Interviewer: The target is a bacterial DnaA N-terminal domain-containing protein, with this sequence: MSSESSKGNNPVLWEKLLNELEDKLQLGLLDRLRRVAAYHFEGDILILEPGTDQDREYFKGKAINQTLRLFAEKVAKVEKVRID

The starting minibinder is: SAYIESLSSPAKRIVIRLLKRRLARLPRYRRKYKAKYRRALRAGDKGKTAMYRAKVIDIEDRMNHVKDKLIEYEEAAD

In silico complex, binder last:
């Protein structure tokens, strides 16, 4: 039973996203996603609550946010990633 | 940013060229260490796996910082 299953509303889709990042060796993004406090899929938006303030700054970077959006779009048909 | 906006157009173009040059070199290093990471992982070498994983993450962080700076300069130049 995965610890990620209790952090948000769709564990299957979340694990699919994490597996794609691992397969493509997006290792820094993967590590920080694994330690989010929460995630939530709402329509075409993925909402993340980062684990630390440092991770929040990381996710708000334009290049990283774009990379995450592209992976989320591919895996989950998400169009936008919002960092809470 | 105010600093970036205060630069002349020629100065901004020089910085953009330098950032593009730096960004062009980094993917080769990332591919090298990703390959080393995959080999170490397959071999079960936990020491090398951890080392190469850290190098890949460091290179990715450097690339992301350069990309963010490039976006800032290009937006200010246009």

Designer: All structures and effects on binding here are a model's presumably reasonable guesses, not measurements.

Interviewer: Does swapping Ile57→Leu and Glu75→Lys make the binder stick better?

Designer: No, predicted binding is far worse, so neither swap stays. Ile57 rests on the target's Leu27 and Gly28, and Glu75 forms a salt bridge with its Lys62. The variant has no reliable placement. Putting lysine opposite lysine could be responsible, but so could reshaping position 57.

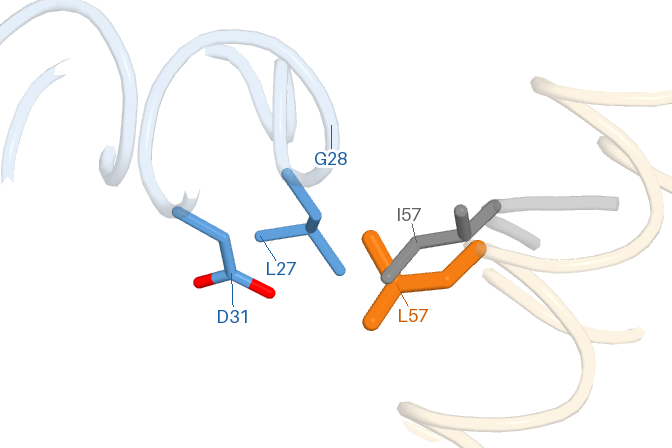
Ile57→Leu, with the old side chain gray, the new one orange, and target Leu27, Gly28 and Asp31 blue. Each close-up shows one of several predicted models, with close polar atoms joined by dashes; the text counts only contacts that most of the models share.

Interviewer: After Arg38→Val, does the binder attach better than before?

Designer: No, it is predicted to attach less well, and arginine stays. Arg38, in the binder's second helix, lies against target Leu25, which valine only grazes. Binder Lys34 also loses its hydrogen bond to the backbone of target Lys24. Valine is probably too short to replace the hydrocarbon stretch of arginine.

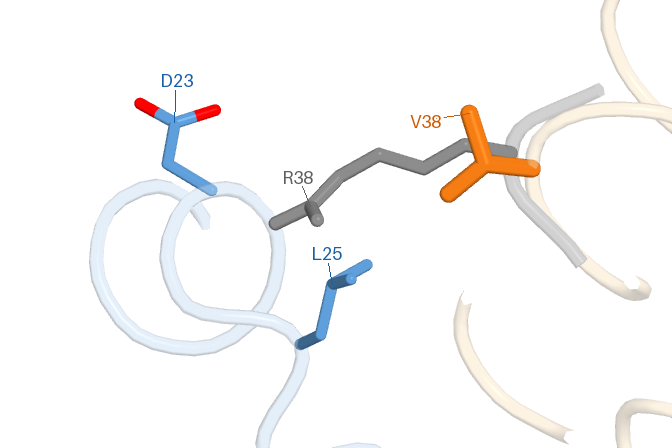
Arg38→Val beside target Asp23 and Leu25.

Interviewer: Does Asn64→Phe weaken or strengthen the binder's grip?

Designer: It strengthens the modelled grip, giving the best design so far. Asn64, in the binder's third helix, touches target Ala63 and Ile64; phenylalanine keeps both and adds Thr67. A nonpolar side chain may suit this largely hydrophobic patch better than an amide. Elsewhere, binder Arg30 gains a hydrogen bond to target Gln26, while binder Glu60 gains contact with that glutamine and a hydrogen bond to the backbone of target Leu27.

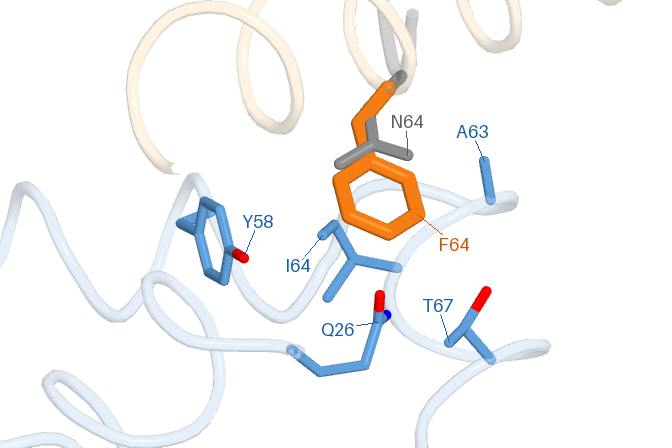
Asn64→Phe beside target Ala63, Ile64 and Thr67.

Interviewer: True or false: the Asp68→Asn variant would outperform the best design so far.

Designer: False, it is expected to underperform badly and is dropped. Binder Asp68 touches target Gly61 and hydrogen-bonds to the backbone of Lys62 and Ala63, at the start of a target helix. With asparagine, no convincing complex emerges. The exposed backbone NH groups at a helix's start favor negative charge, which may explain why a neutral lookalike falls short.

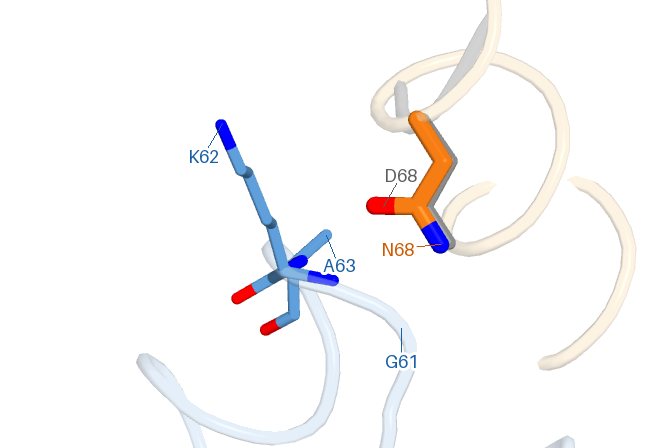
Asp68→Asn, overlaid on the earlier design's pose, near target Gly61, Lys62 and Ala63.

Interviewer: Does Phe64→Asp make the binder stick better?

Designer: No, it makes computed binding much worse, so phenylalanine remains. The ring covers target Ala63, Ile64 and Thr67, whereas aspartate leaves the binder's position uncertain. Burying a charge against that patch is probably costly.

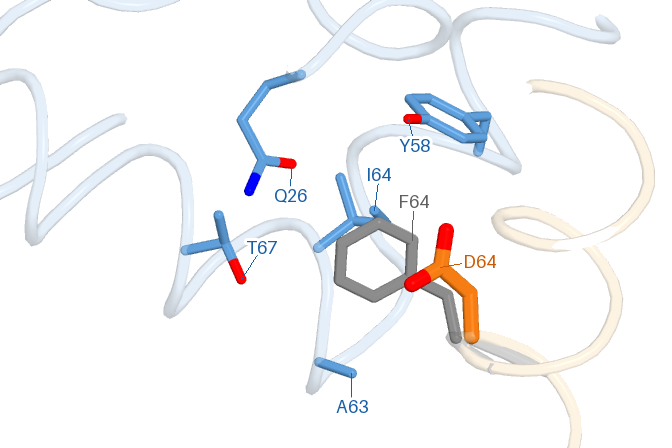
Phe64→Asp near target Ala63, Ile64 and Thr67.

Interviewer: Does the binder attach better after Arg53→His?

Designer: No, far less well in the prediction, and the swap is discarded. Arg53 lies along target Leu27 and forms a salt bridge with Asp31, despite the target's positive Arg34 nearby. The histidine variant has no dependable pose. Shorter and mostly neutral, histidine presumably cannot supply the same reach and charge.

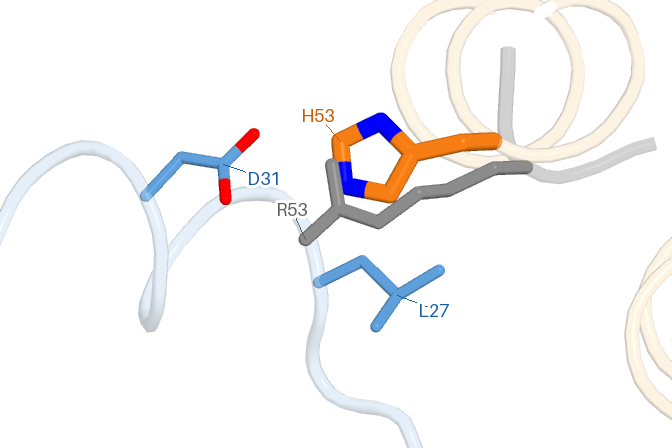
Arg53→His near target Leu27 and Asp31.

Interviewer: Does Glu60→Gln weaken or strengthen the grip?

Designer: It strengthens the predicted grip and is carried forward. Glu60 presses on target Gln26 and hydrogen-bonds to the backbone of Leu27 and Gly28; glutamine merely brushes Gln26. Binder Arg30 loses its bond to that residue, while binder Asp61 gains one to target Tyr58. With so much lost, the contacts alone don't explain the gain. Shedding a charge that prefers water may help.

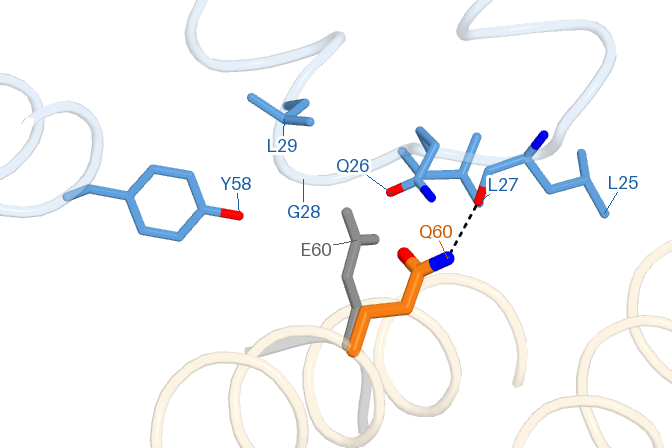
Glu60→Gln with target Gln26, Leu27, Gly28 and Tyr58.

Interviewer: True or false: Gln60→Leu would outperform the best design so far.

Designer: False, the two are predicted to tie, so glutamine stays. Leucine sits more fully against target Gln26, with no evident benefit. That fits the idea that losing the charge matters more here than adding contact.

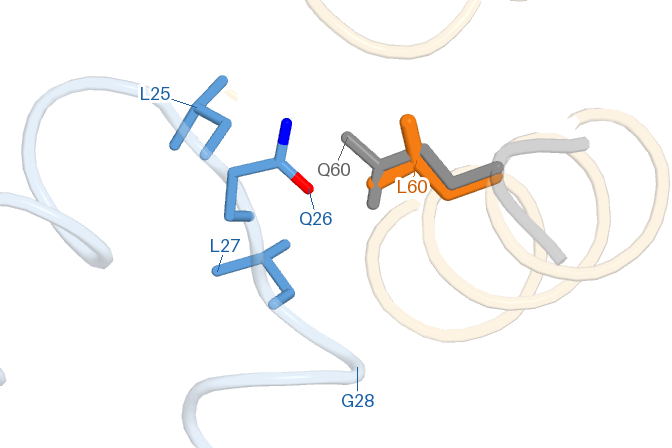
Gln60→Leu beside target Leu25, Gln26, Leu27 and Gly28.

Interviewer: Does Asp68→Tyr make the binder stick better?

Designer: No, modelled binding falls sharply, and aspartate is kept. Asp68 holds the backbone of target Lys62 and Ala63, while the tyrosine variant cannot be placed with confidence. Tyrosine is bulky, but asparagine fares badly too, so the missing carboxylate is the likelier common cause.

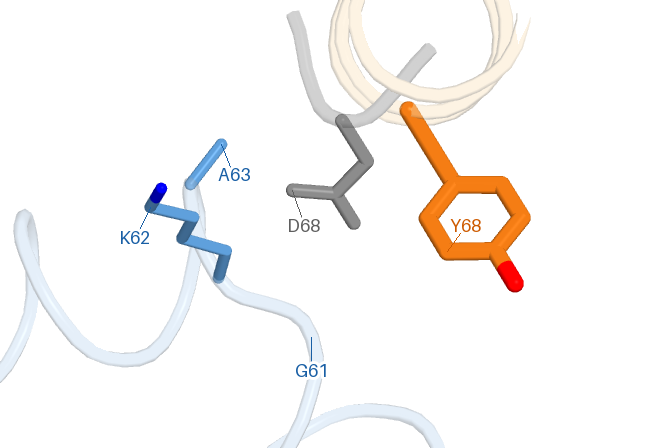
Asp68→Tyr near target Gly61, Lys62 and Ala63.

Interviewer: After Lys34→Glu and Phe64→Thr together, does the binder attach better?

Designer: No, it is expected to attach less well, so both are dropped. Glu34 still touches target Leu25 but lacks lysine's hydrogen bond to the Lys24 backbone; a carboxylate has no hydrogen to donate. Threonine keeps target Ile64 but loses Ala63 and Thr67. The bond from binder Asp61 to target Tyr58 also goes. This step cannot apportion the blame.

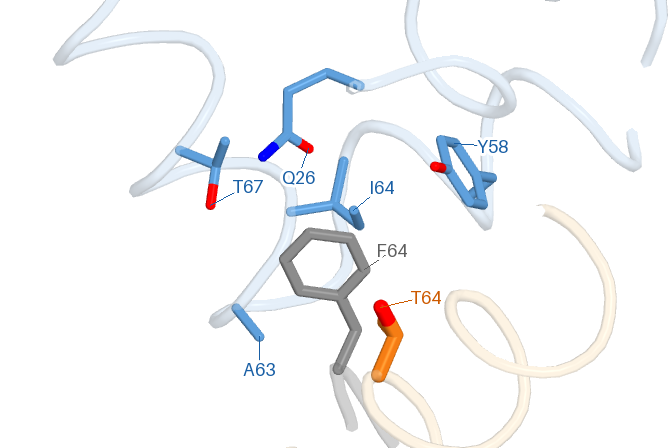
Phe64→Thr with target Tyr58, Ala63, Ile64 and Thr67.

Interviewer: Does Arg38→Met weaken or strengthen the grip?

Designer: Neither, the computed grip is essentially unchanged, and arginine stays. Methionine lies against target Leu25 as arginine does. Taken with the valine result, this suggests that position 38 needs reach more than charge.

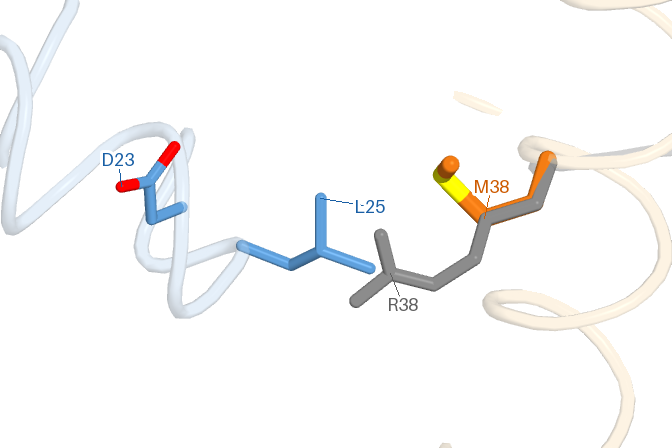
Arg38→Met beside target Asp23 and Leu25.

Interviewer: True or false: Arg53→Lys with Phe64→Pro would outperform the best design so far.

Designer: False, the pair is predicted to fall far behind and is discarded. Arg53 engages target Leu27 and Asp31, and Phe64 covers the patch around target Ile64, but the variant yields no trustworthy arrangement. Lysine keeps the charge with less reach, and proline may distort the binder's third helix. Either could be responsible.

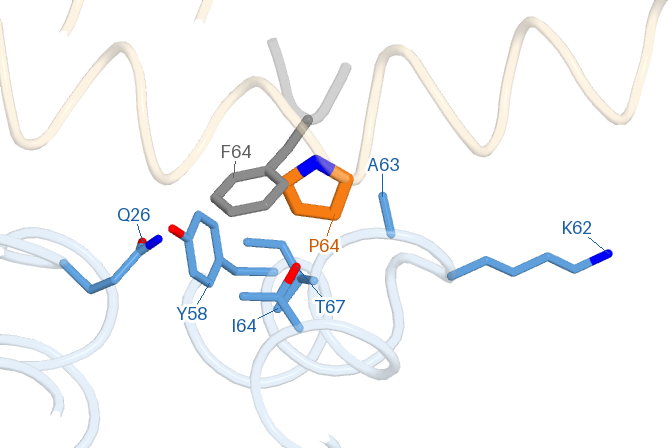
Phe64→Pro, overlaid on the earlier design's pose, near target Ala63, Ile64 and Thr67.

Interviewer: Do Tyr37→Leu and Arg53→Tyr make the binder stick better?

Designer: No, they make predicted binding far worse, and neither is kept. Tyr37 rests on target Leu25 and Leu27, and Arg53 shares Leu27 while pairing with Asp31. How the variant sits is unclear. Tyrosine cannot form that salt bridge, which echoes the histidine result, though losing the ring at position 37 may also matter.

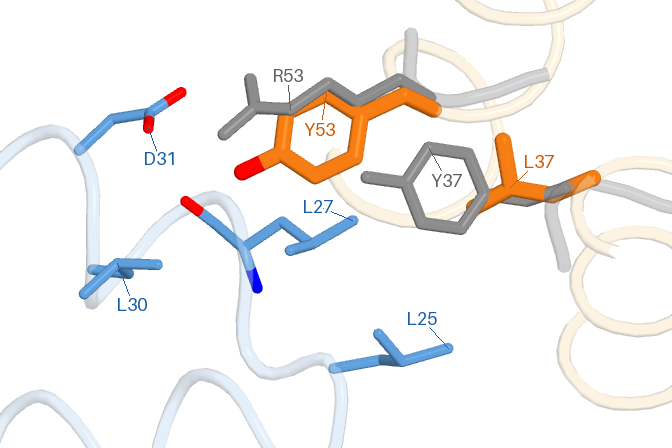
Arg53→Tyr and Tyr37→Leu, overlaid on the earlier design's pose, near target Leu25, Leu27 and Asp31.

Interviewer: After Phe64→Ala, does the binder attach better?

Designer: No, about as before in the model, so phenylalanine stays. Alanine touches only target Ile64, and binder Asp68 shifts its packing from target Gly61 to Lys62. The ring's wider coverage thus seems dispensable, and its advantage over asparagine may owe more to being nonpolar than to being large.

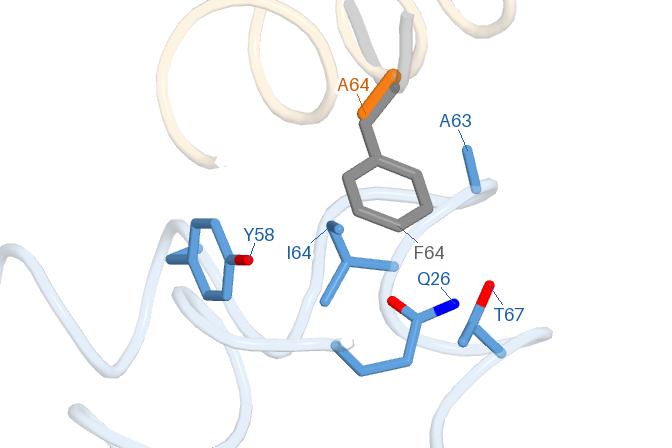
Phe64→Ala beside target Ala63, Ile64 and Thr67.

Interviewer: Do Tyr29→Pro and Lys67→Gln weaken or strengthen the grip?

Designer: They strengthen the predicted grip, and both are carried forward. Position 29, in the binder's second helix, has no consistent target contact before or after. At position 67, glutamine touches target Ala63 just as lysine does. The contacts don't explain the gain, and neither swap can be credited alone.

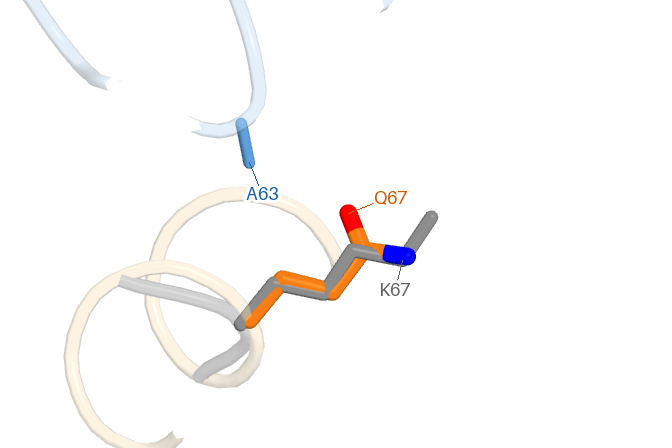
Lys67→Gln beside target Ala63.

Interviewer: True or false: Lys34→Met with Phe64→Met would outperform the best design so far.

Designer: False, it is expected to underperform, so neither stays. Met34 keeps target Leu25 but loses the bond to the Lys24 backbone. Met64 keeps target Ala63 and Ile64 but loses Thr67. Binder Gln60 gains a hydrogen bond to the backbone of target Leu25, while binder Asp61 loses its bond to target Tyr58. Since alanine is tolerated at 64, suspicion falls on losing Lys34, though no swap isolates it.

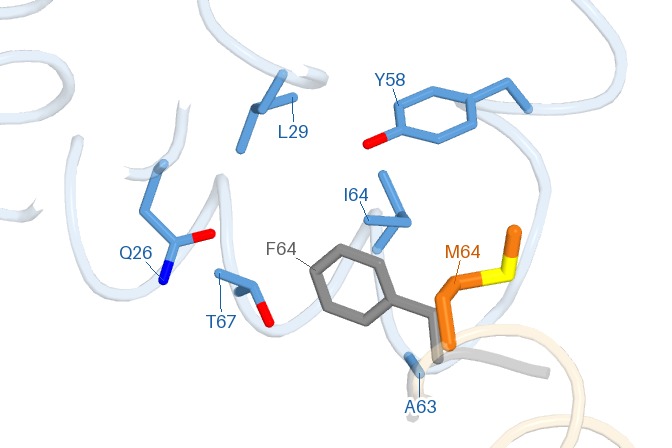
Phe64→Met with target Tyr58, Ala63, Ile64 and Thr67.

Interviewer: Which design comes out best overall?

Designer: The one carrying Tyr29→Pro, Glu60→Gln, Asn64→Phe and Lys67→Gln. It is predicted to bind far better than the start, with a confidently modelled interface.

Its sequence is: SAYIESLSSPAKRIVIRLLKRRLARLPRPRRKYKAKYRRALRAGDKGKTAMYRAKVIDIQDRMFHVQDKLIEYEEAAD

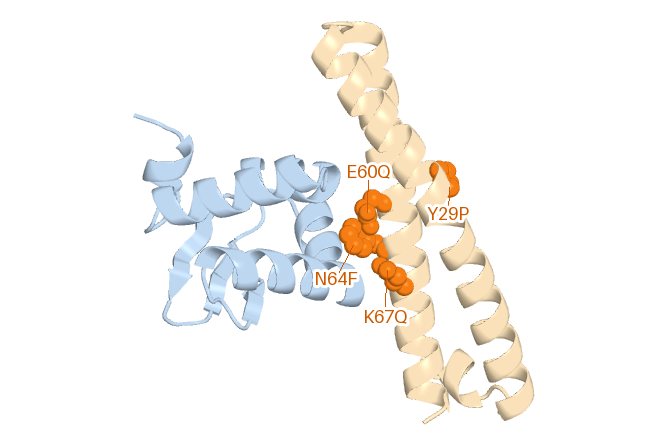
The whole final complex, with the target pale blue, the binder pale orange, and side chains that differ from the start as orange spheres.

Interviewer: What does this target want from a binder?

Designer: The predictions favor two charged anchors: Asp68 against the backbone of target Lys62 and Ala63, and Arg53 reaching across target Leu27 to Asp31. The target's Leu25 and Leu27 are also covered by binder Lys34, Tyr37, Arg38, Val56 and Ile57. Position 38 appears to need a long side chain, and position 34 may need a hydrogen-bond donor.

They also favor a neutral residue at binder position 60, a nonpolar one such as phenylalanine or alanine at 64, and Pro29 with Gln67 as a pair. Binder Asp61 meets target Tyr58, and binder Ile71 and Glu75 meet target Lys62, though their individual worth is untested.

The predictions argue against replacing either anchor, shortening position 38 to valine, or putting negative charge at 60 or 64. Proline at 64 and lysine at 75 also look risky, although each appears only alongside another swap.